A binder that covers a protein surface strips water from greasy and charged groups alike, and must repay that cost with close packing and well-placed polar partners. The site considered here, on a pyridoxamine 5'-phosphate oxidase family protein from an Anaerolineae bacterium, presented both kinds of group on a largely helical surface. The binder was a nanobody, and both chains are numbered sequentially. Nothing was made or assayed, so every structure and outcome is a computed prediction.

Target: MASLTTLESLLARFAAAECSWISSVRPDGRVHSVPVWHVWTNGRAYIVTKDNAVKVGNIASNPNVVVALPDPFDPFIIEGVALLKQTISPEVAGFFKVKYDWDPANDTDYSTLIEIRVNKVLAWGKHGDGRWTAADIAGLYAS

Starting nanobody: DVQLVESGGGLVQPGGSLRLSCAASESTLSGYLVAWYRQGPGEQRELVAVIGTRGITLYADSVKGRFTISRDNAKNMVYLLMSNLRPEDTAVYYCNRYGGAPWGQGTQVTVSS

This is the structural model for those sequences.
Amino acid sequence: MASLTTLESLLARFAAAECSWISSVRPDGRVHSVPVWHVWTNGRAYIVTKDNAVKVGNIASNPNVVVALPDPFDPFIIEGVALLKQTISPEVAGFFKVKYDWDPANDTDYSTLIEIRVNKVLAWGKHGDGRWTAADIAGLYAS
Amino acid sequence: DVQLVESGGGLVQPGGSLRLSCAASESTLSGYLVAWYRQGPGEQRELVAVIGTRGITLYADSVKGRFTISRDNAKNMVYLLMSNLRPEDTAVYYCNRYGGAPWGQGTQVTVSS
């Protein structure tokens, strides 16, 4: 069984990482993968994007996504289910401000929030190895 | 992985000040978001302040204007300067790399009168 201490350390790395790649599935089954800014808080990943982005349409028809850090020699991969929201809580907006010096609440072009619930985390690099489940994530954030 | 070590707590009177320190001996803090949390008697642990890698900060409403989080990457330290302390600030204070990291022992702050 993979260590929860290792998972916690990897999540701290994910929270700090500048960008990630999100993969989604088009209605015709073809894959779409693009780089994004993300934040991590309260056991969920968040991405803010334009309403007409391809990934928004993809998620609306198929909510399964993958989010991965870009270094192939130090992999960190989240498999999850995305929810689309039209409002951004002050807490989530605060984390975008902290991480990127950008407040999405003040950007009318970026009005769609993608909230990602984690099903699985995979890693096998210098920051740790393991496979973790949604229950492992819930255990870390069940206060 | 390495726990962060909290220090600088103590007993102070209401209105007083303390500076807490967060240290890591074997890993760098400079590439991470770092946060202070606190846990009062019988309460759940709550986020107090976060500092980003670029130095931008976020505070809980209950401490905004009174507490200041800062970092010194050359010394591999993060600090929490607490001013105008109130009895409700009494808690064990913890720091860690935000996002998920093992909790240290914490440092007790007691504001008493």
């Amino acid at each position: 069984m993979a260590s929860l201490t290792t998972l916690e350390s990897l999540l701290a790395r994910f929270a700090a990482a500048e960008c990630s790649w999100i993969s989604s599935v088009r209605p015709d089954g073809r894959v779409h993968s693009v780089p994004v800014w993300h934040v991590w808080t309260n056991g969920r990943a968040y991405i803010v994007t334009k309403d007409n982005a391809v990934k928004v349409g993809n998620i609306a028809s198929n909510p399964n996504v993958v989010v991965a850090l870009p270094d192939p020699f130090d992999p960190f991969i989240i498999e999850g289910v995305a929810l689309l929201k039209q409002t951004i809580s002050p807490e989530v907006a605060g984390f975008f401000k902290v991480k990127y010096d950008w407040d999405p609440a003040n950007d009318t072009d970026y009005s769609t929030l993608i909230e990602i619930r984690v099903n699985k985390v995979l890693a096998w690099g210098k920051h740790g190895d393991g496979r973790w489940t949604a229950a492992d994530i819930a255990g870390l954030y069940a206060s | 992985d390495v726990q962060l070590v909290e220090s600088g707590g103590g007993l102070v009177q209401p209105g007083g000040s303390l500076r807490l320190s967060c240290a890591a001996s074997e890993s760098t803090l400079s590439g991470y978001l770092v946060a202070w949390y606190r846990q009062g008697p019988g309460e759940q642990r709550e986020l107090v302040a976060v500092i980003g890698t670029r130095g931008i900060t976020l505070y809980a409403d209950s401490v905004k204007g009174r507490f200041t989080i800062s970092r010194d990457n050359a010394k591999n330290m993060v600090y929490l300067l607490m001013s105008n302390l109130r009895p409700e600030d009494t808690a064990v204070y913890y720091c860690n790399r935000y996002g998920g990291a093992p909790w240290g022992q914490g440092t007790q702050v007691t504001v008493s009168s």

The first trial was V34M + A101G. The binder's Val34, in CDR1, had no steady contact, and Ala101, in CDR3, grazed the target's Glu8. Together the mutations improved predicted binding and were kept. Neither gained a contact, but the binder's Arg97 now packed against the target's Ser9 and Ala12, perhaps because glycine let the loop settle.

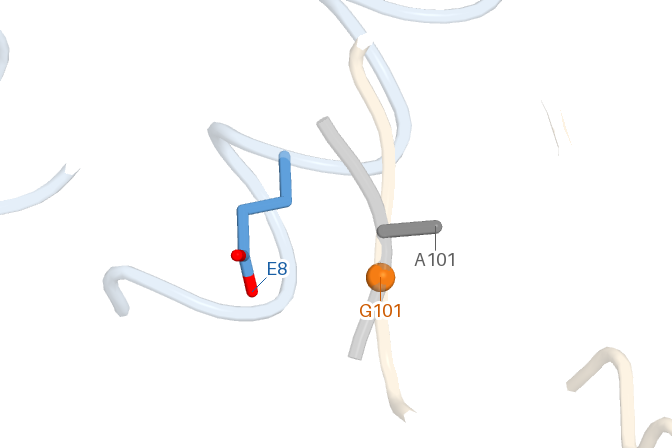
A101G beside the target's Glu8, with old side chains gray, new ones orange and target residues blue. Throughout, dashed lines are the polar contacts of just the one model drawn; the text follows the consensus of the predictions, so the two can differ.

In R54T + G100Y, CDR2 gave up Arg54, which formed a salt bridge with the target's Glu18 and both packed against its Tyr100 and hydrogen-bonded to that backbone. The binder's Gly100 had skimmed the target's Glu8 and Ala12. Introducing the pair lowered predicted binding sharply. No reliable pose emerged, possibly because a ring could not fit so near the helix.

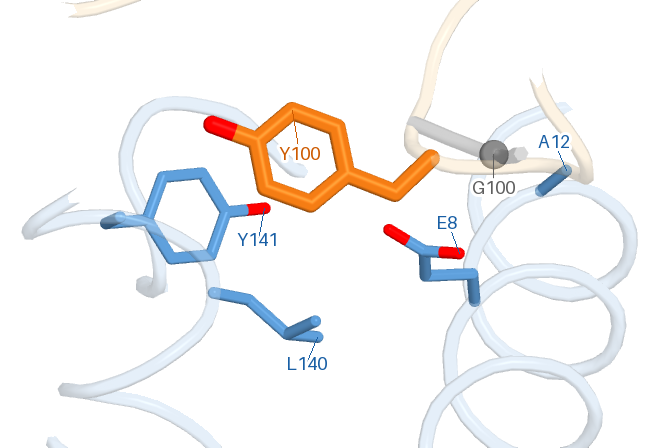
G100Y with the target's Glu8, Ala12, Leu140 and Tyr141.

G99M + G100K replaced adjacent CDR3 glycines, with Gly99 lying lightly against the target's Glu8, Leu11, Ala12 and Tyr141. Predicted binding dropped steeply. The complex could not be modelled with confidence, suggesting too little room for two long side chains.

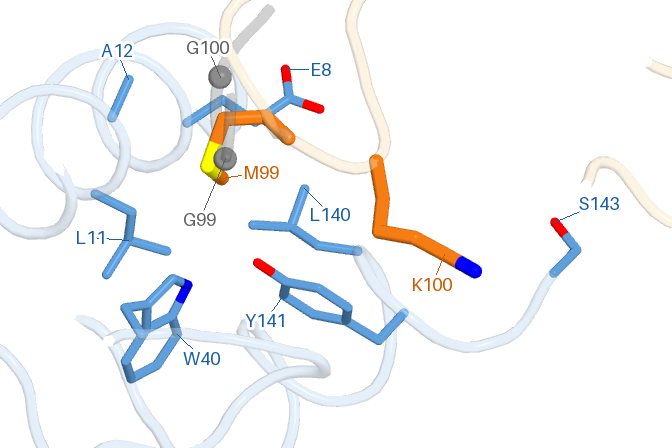
G99M + G100K with the target's Glu8, Leu11, Ala12 and Tyr141.

R54L + P102A removed the arginine that reached the target's Glu18 and Tyr100, and a CDR3 proline resting on its Thr5. This seemed to enhance predicted affinity, and the variant became the best design so far. Leu54 still packed on the target's Tyr100, Ala102 only brushed Thr5, and the binder's Tyr98 gained contacts with the target's Ala15 and Trp40. The exposed salt bridge had apparently been dispensable.

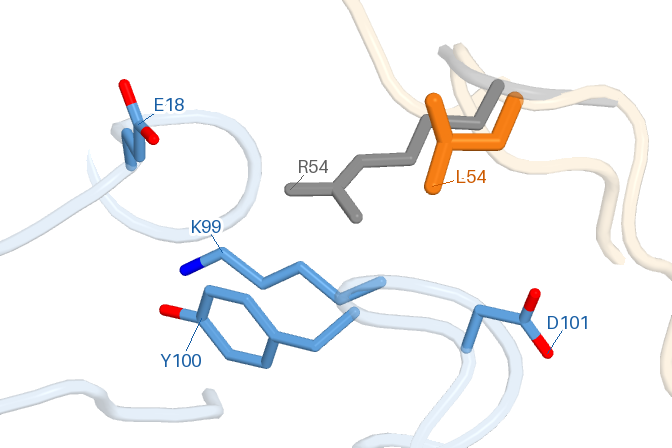
R54L with the target's Glu18, Lys99, Tyr100 and Asp101.

L58E + G101N altered a CDR2 leucine packed on the target's Gly94, Phe95 and Val98, and a glycine grazing its Thr5, Glu8 and Ser9. The target was predicted to be bound far more weakly than by the best design so far. Glu58 formed a salt bridge with the target's Lys97, and Asn101 hydrogen-bonded to Glu8. However, position 58 left Phe95, and the binder's Tyr98 lost Ala15 and Trp40. The polar gains probably did not repay the lost packing.

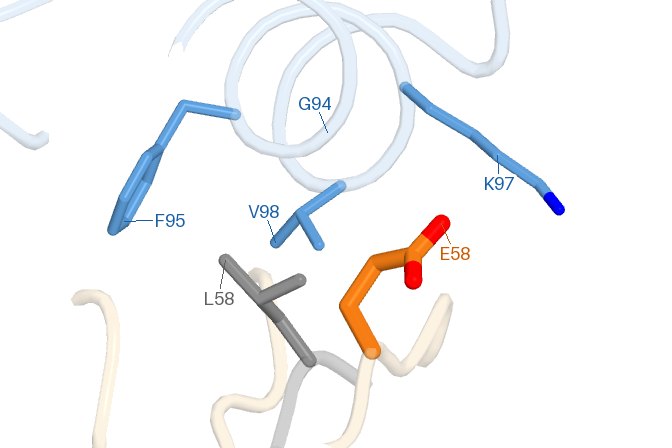
L58E with the target's Gly94, Phe95, Lys97 and Val98.

Y32L + Y98F changed two binder tyrosines. Tyr32 lay on the target's Ala12, while Tyr98 packed on Ala15, Trp40, Thr41 and Phe95 and hydrogen-bonded to Thr41 and the Trp40 backbone. The mutations greatly impaired predicted binding. Leu32 made only glancing contact, and Phe98 kept just its packing on Thr41 and Phe95. Both substitutions may have loosened the fit.

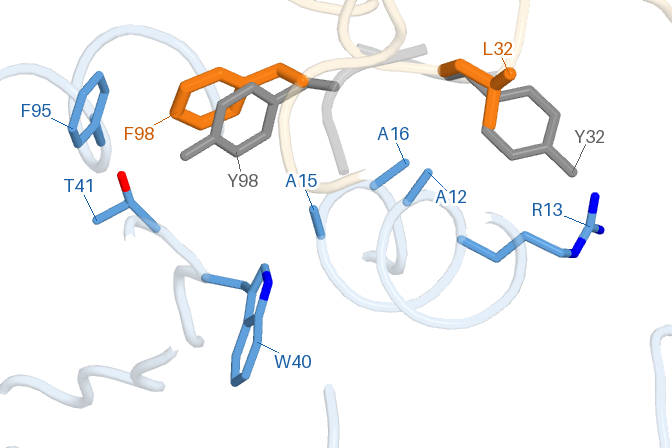
Y32L + Y98F with the target's Ala12, Trp40, Thr41 and Phe95.

In L33K + G99I, the binder's Leu33 had packed on the target's Ala15, and Gly99 had lain near Leu11 and Ala12. The pair lowered predicted binding severely. No dependable pose was found, and either a charge on nonpolar surface or a branched side chain in a narrow space could have been responsible.

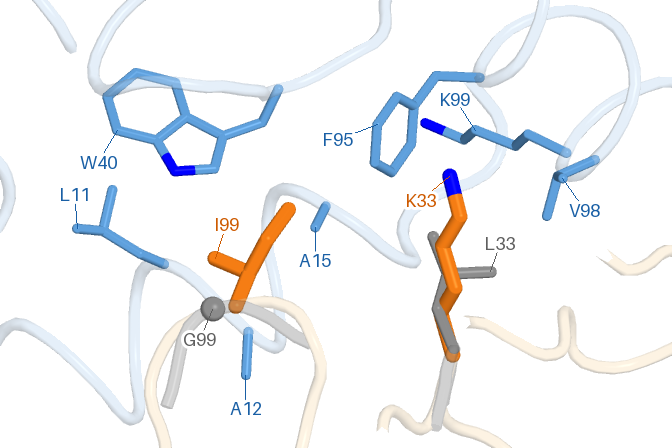
L33K + G99I laid onto the earlier pose, with the target's Leu11, Ala12 and Ala15.

G99S + G100L returned to the glycines skimming the target's Glu8 and Ala12. Predicted binding fell a long way. The Ser99 backbone hydrogen-bonded to the target's Tyr141 and Leu100 packed on Glu8 and Ala12, but the binder's Tyr98 lost Ala15 and Trp40. The added bulk may have displaced the loop.

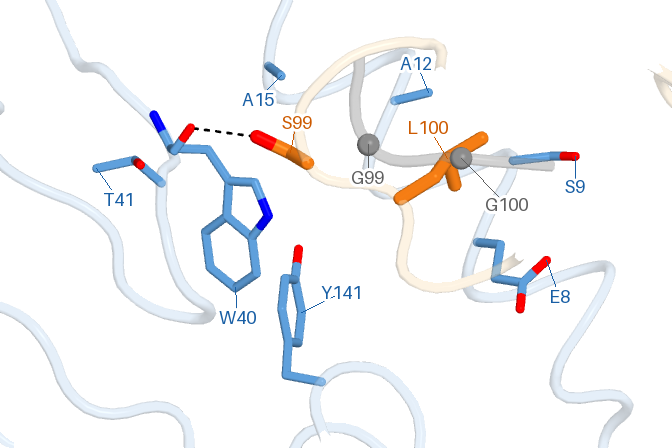
G99S + G100L with the target's Glu8, Ala12, Trp40 and Tyr141.

G52N + Y98D replaced a CDR2 glycine just touching the target's Val98 and the tyrosine spanning its Trp40 and Phe95. This seemed to diminish predicted affinity greatly. The pose became uncertain, plausibly because a carboxylate is costly to bury beside aromatic rings.

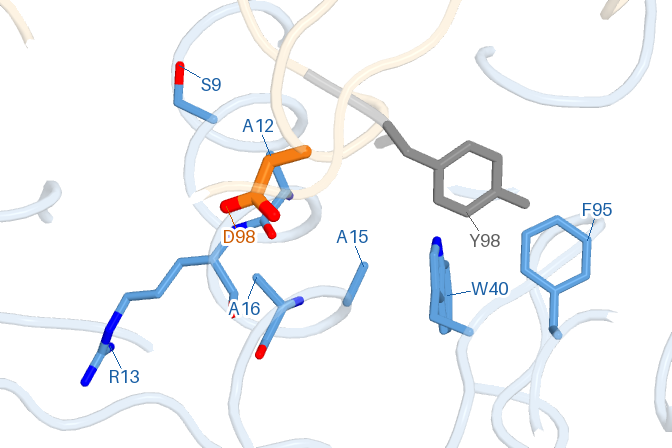
Y98D laid onto the earlier pose, with the target's Ala15, Trp40 and Phe95.

Y98L + G101A changed that same tyrosine and the glycine near the target's Thr5, Glu8 and Ser9. The modelled variant bound far worse than the best design so far. Leu98 kept only the target's Phe95. Ala101 reached Glu8, Leu140 and Tyr141, but the binder's Arg97 lost its hydrogen bond to Ser9, suggesting that the loop had shifted.

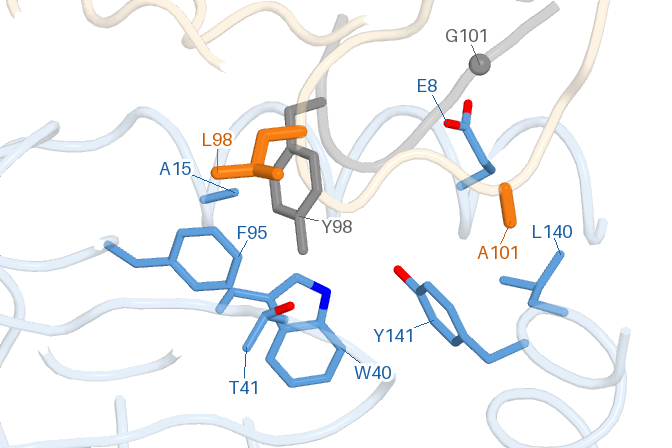
Y98L + G101A with the target's Glu8, Phe95, Leu140 and Tyr141.

L33Y + I51Y put rings in place of the binder's Leu33, on the target's Ala15, and Ile51, at the edge of its Val98. The mutations badly impaired predicted binding. With no trustworthy pose, crowding was only a guess at the cause.

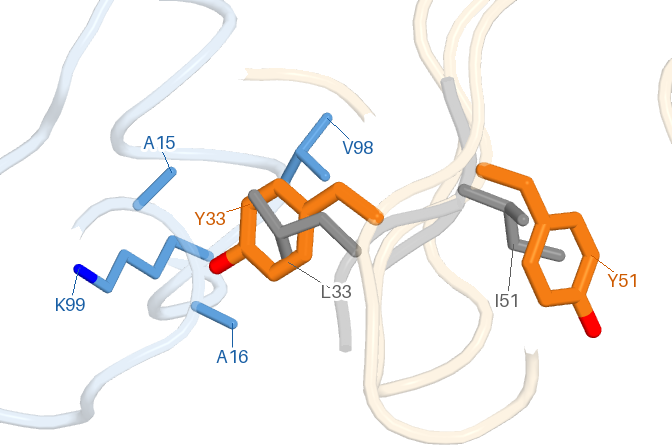
L33Y + I51Y with the target's Ala15, Ala16, Val98 and Lys99.

M34V + L54R reverted the binder's Met34, which had no steady contact, and Leu54, which lay on the target's Tyr100. Introducing them lowered predicted binding. Arg54 regained its hydrogen bond to the Tyr100 backbone but not the salt bridge, and the binder's Leu33 and Tyr98 lost the target's Ala15. This supported the earlier substitutions without separating their effects.

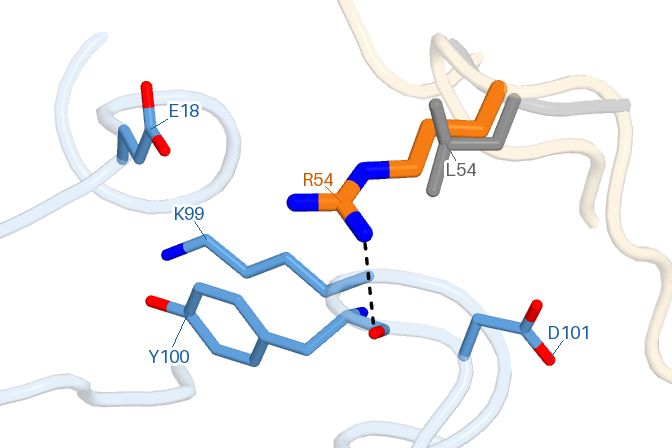
L54R with the target's Glu18, Lys99, Tyr100 and Asp101.

In T57V + G101T, the binder's Thr57 had brushed the target's Val98, and Gly101 its Thr5, Glu8 and Ser9. Predicted binding dropped sharply. Val57 remained peripheral, while Thr101 hydrogen-bonded to Glu8 and packed on Glu8, Leu140 and Tyr141. The binder's Leu33 and Tyr98 again lost Ala15. As with asparagine and alanine, a side chain at 101 seemed to gain local contacts at the expense of others.

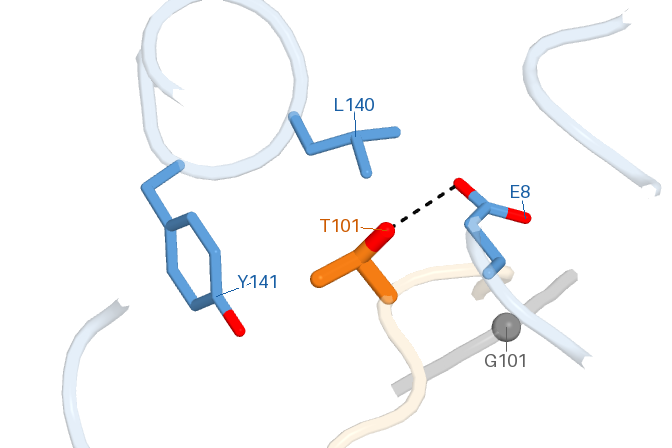
G101T with the target's Glu8, Leu140 and Tyr141, the old binder laid onto the new pose.

L33H + R97Y replaced the leucine on the target's Ala15 and the CDR3 arginine that hydrogen-bonded to Ser9 and packed on Ser9 and Ala12. The pair appeared to weaken predicted affinity substantially. His33 bonded to the Ala15 backbone and packed on Ala16 and Lys99, but Tyr97 kept only Ala12, and the binder's Leu58 left the target's Gly94 and Val98. Losing arginine's polar reach probably contributed.

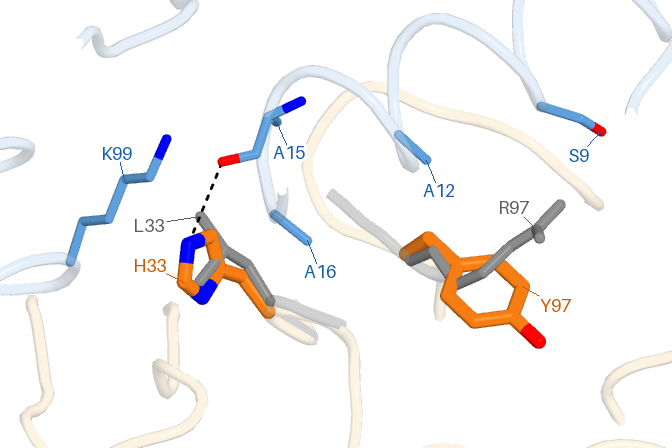
L33H + R97Y with the target's Ser9, Ala12, Ala15, Ala16 and Lys99.

Y98L + G99A changed the tyrosine on the target's Ala15, Trp40, Thr41 and Phe95, and the glycine near its Glu8, Leu11, Ala12 and Tyr141. The target was predicted to be bound better than by the best design so far, and both mutations were carried forward. Leu98 packed on Phe95, Ala99 packed on Glu8, Leu11 and Ala12, and both backbones hydrogen-bonded to Tyr141. The binder's Arg97 gained a salt bridge to Glu8, and its framework Leu47 met Phe95. Since Y98L had fared poorly alongside G101A, its partner mattered. A methyl group at 99 probably filled a space unsuited to larger side chains.

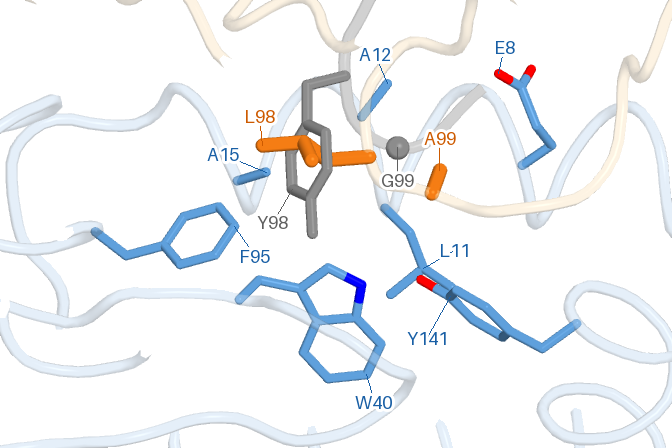
Y98L + G99A with the target's Glu8, Leu11, Ala12, Phe95 and Tyr141.

L33D + L58K placed charges at two binder leucines, now resting respectively on the target's Ala16 and on its Gly94 and Phe95. The mutations severely impaired predicted binding. No convincing pose remained, consistent with both patches preferring nonpolar partners.

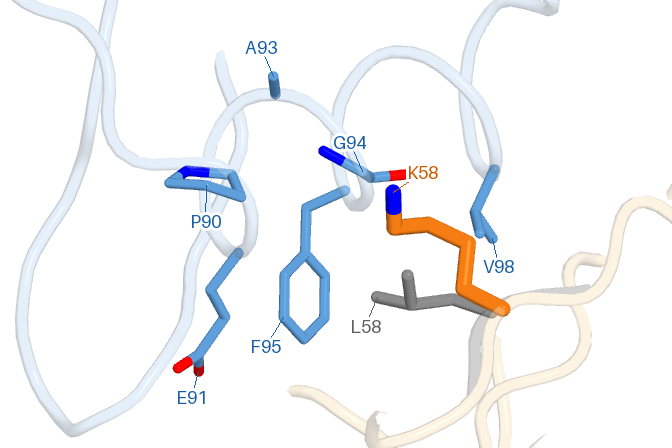
L58K laid onto the earlier pose, with the target's Glu91, Gly94, Phe95 and Val98.

L54R + A99G reverted Leu54, now just brushing the target's Lys99, and Ala99, packed on its Glu8, Leu11 and Ala12. The pair lowered predicted binding greatly. Arg54 bonded to the target's Tyr100 backbone, but Gly99 made only light contact, and the binder's Arg97 lost its salt bridge. This suggested that the methyl group helped seat CDR3, although position 54 had changed too.

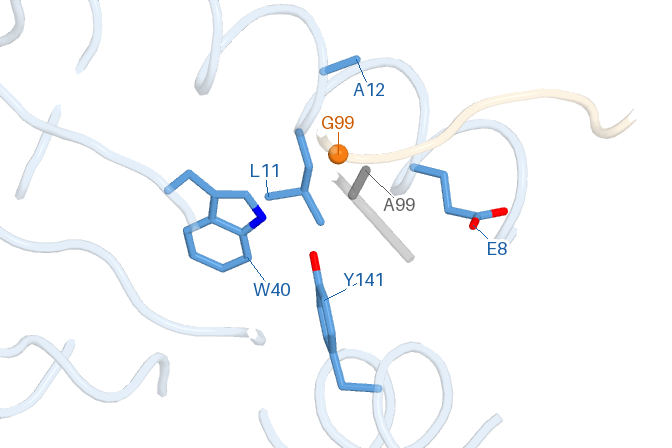
A99G with the target's Glu8, Leu11, Ala12, Trp40 and Tyr141.

I56P + R97F replaced a CDR2 isoleucine on the target's Lys97, Val98 and Asp101, and the arginine engaging its Glu8, Ser9 and Ala12. Predicted binding fell steeply. Pro56 lost Lys97, Phe97 kept only Ala12, and the binder's Leu98 lost its bond to Tyr141. The ring could supply neither of arginine's polar interactions, and proline may also have distorted CDR2.

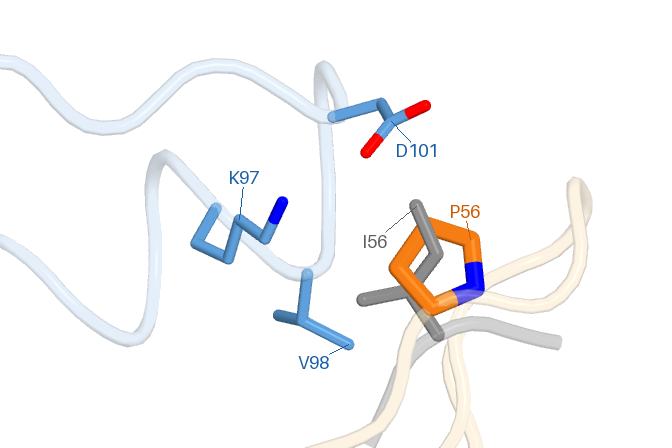
I56P with the target's Lys97, Val98 and Asp101.

The best design overall carried V34M + R54L + Y98L + G99A + A101G + P102A. It had a confidently modelled interface and was predicted to bind far better than the starting nanobody.

Final nanobody: DVQLVESGGGLVQPGGSLRLSCAASESTLSGYLMAWYRQGPGEQRELVAVIGTLGITLYADSVKGRFTISRDNAKNMVYLLMSNLRPEDTAVYYCNRLAGGAWGQGTQVTVSS

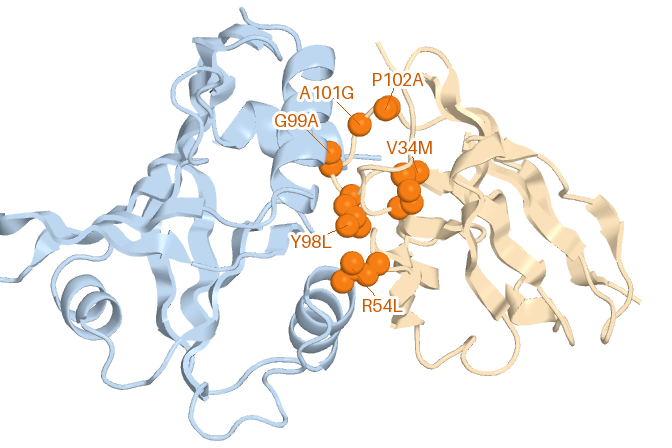
The final complex, with the target pale blue, the binder pale orange and side chains that differ from the start as orange spheres.

The predictions favored a compact CDR3 against this target, although paired mutations left individual contributions uncertain. The binder's Arg97 supplied a charge for the target's Glu8 and a hydrogen bond for Ser9. Alanine suited position 99, against Leu11 and Ala12, and glycine suited 100 and 101, with the binder's backbone bonding to the target's Leu140 and Tyr141. Around this loop the models favored hydrophobic cover: the binder's Leu47, Val50, Leu58 and Leu98 on the target's Phe95, Ile56 on Val98, Tyr32 on Ala12 and Arg13, and Leu33 on Ala16. They disfavored charges at binder positions 33, 58 and 98, rings at 97, anything larger than alanine at 99, and added side chains at 100 or 101, even when these made new contacts of their own.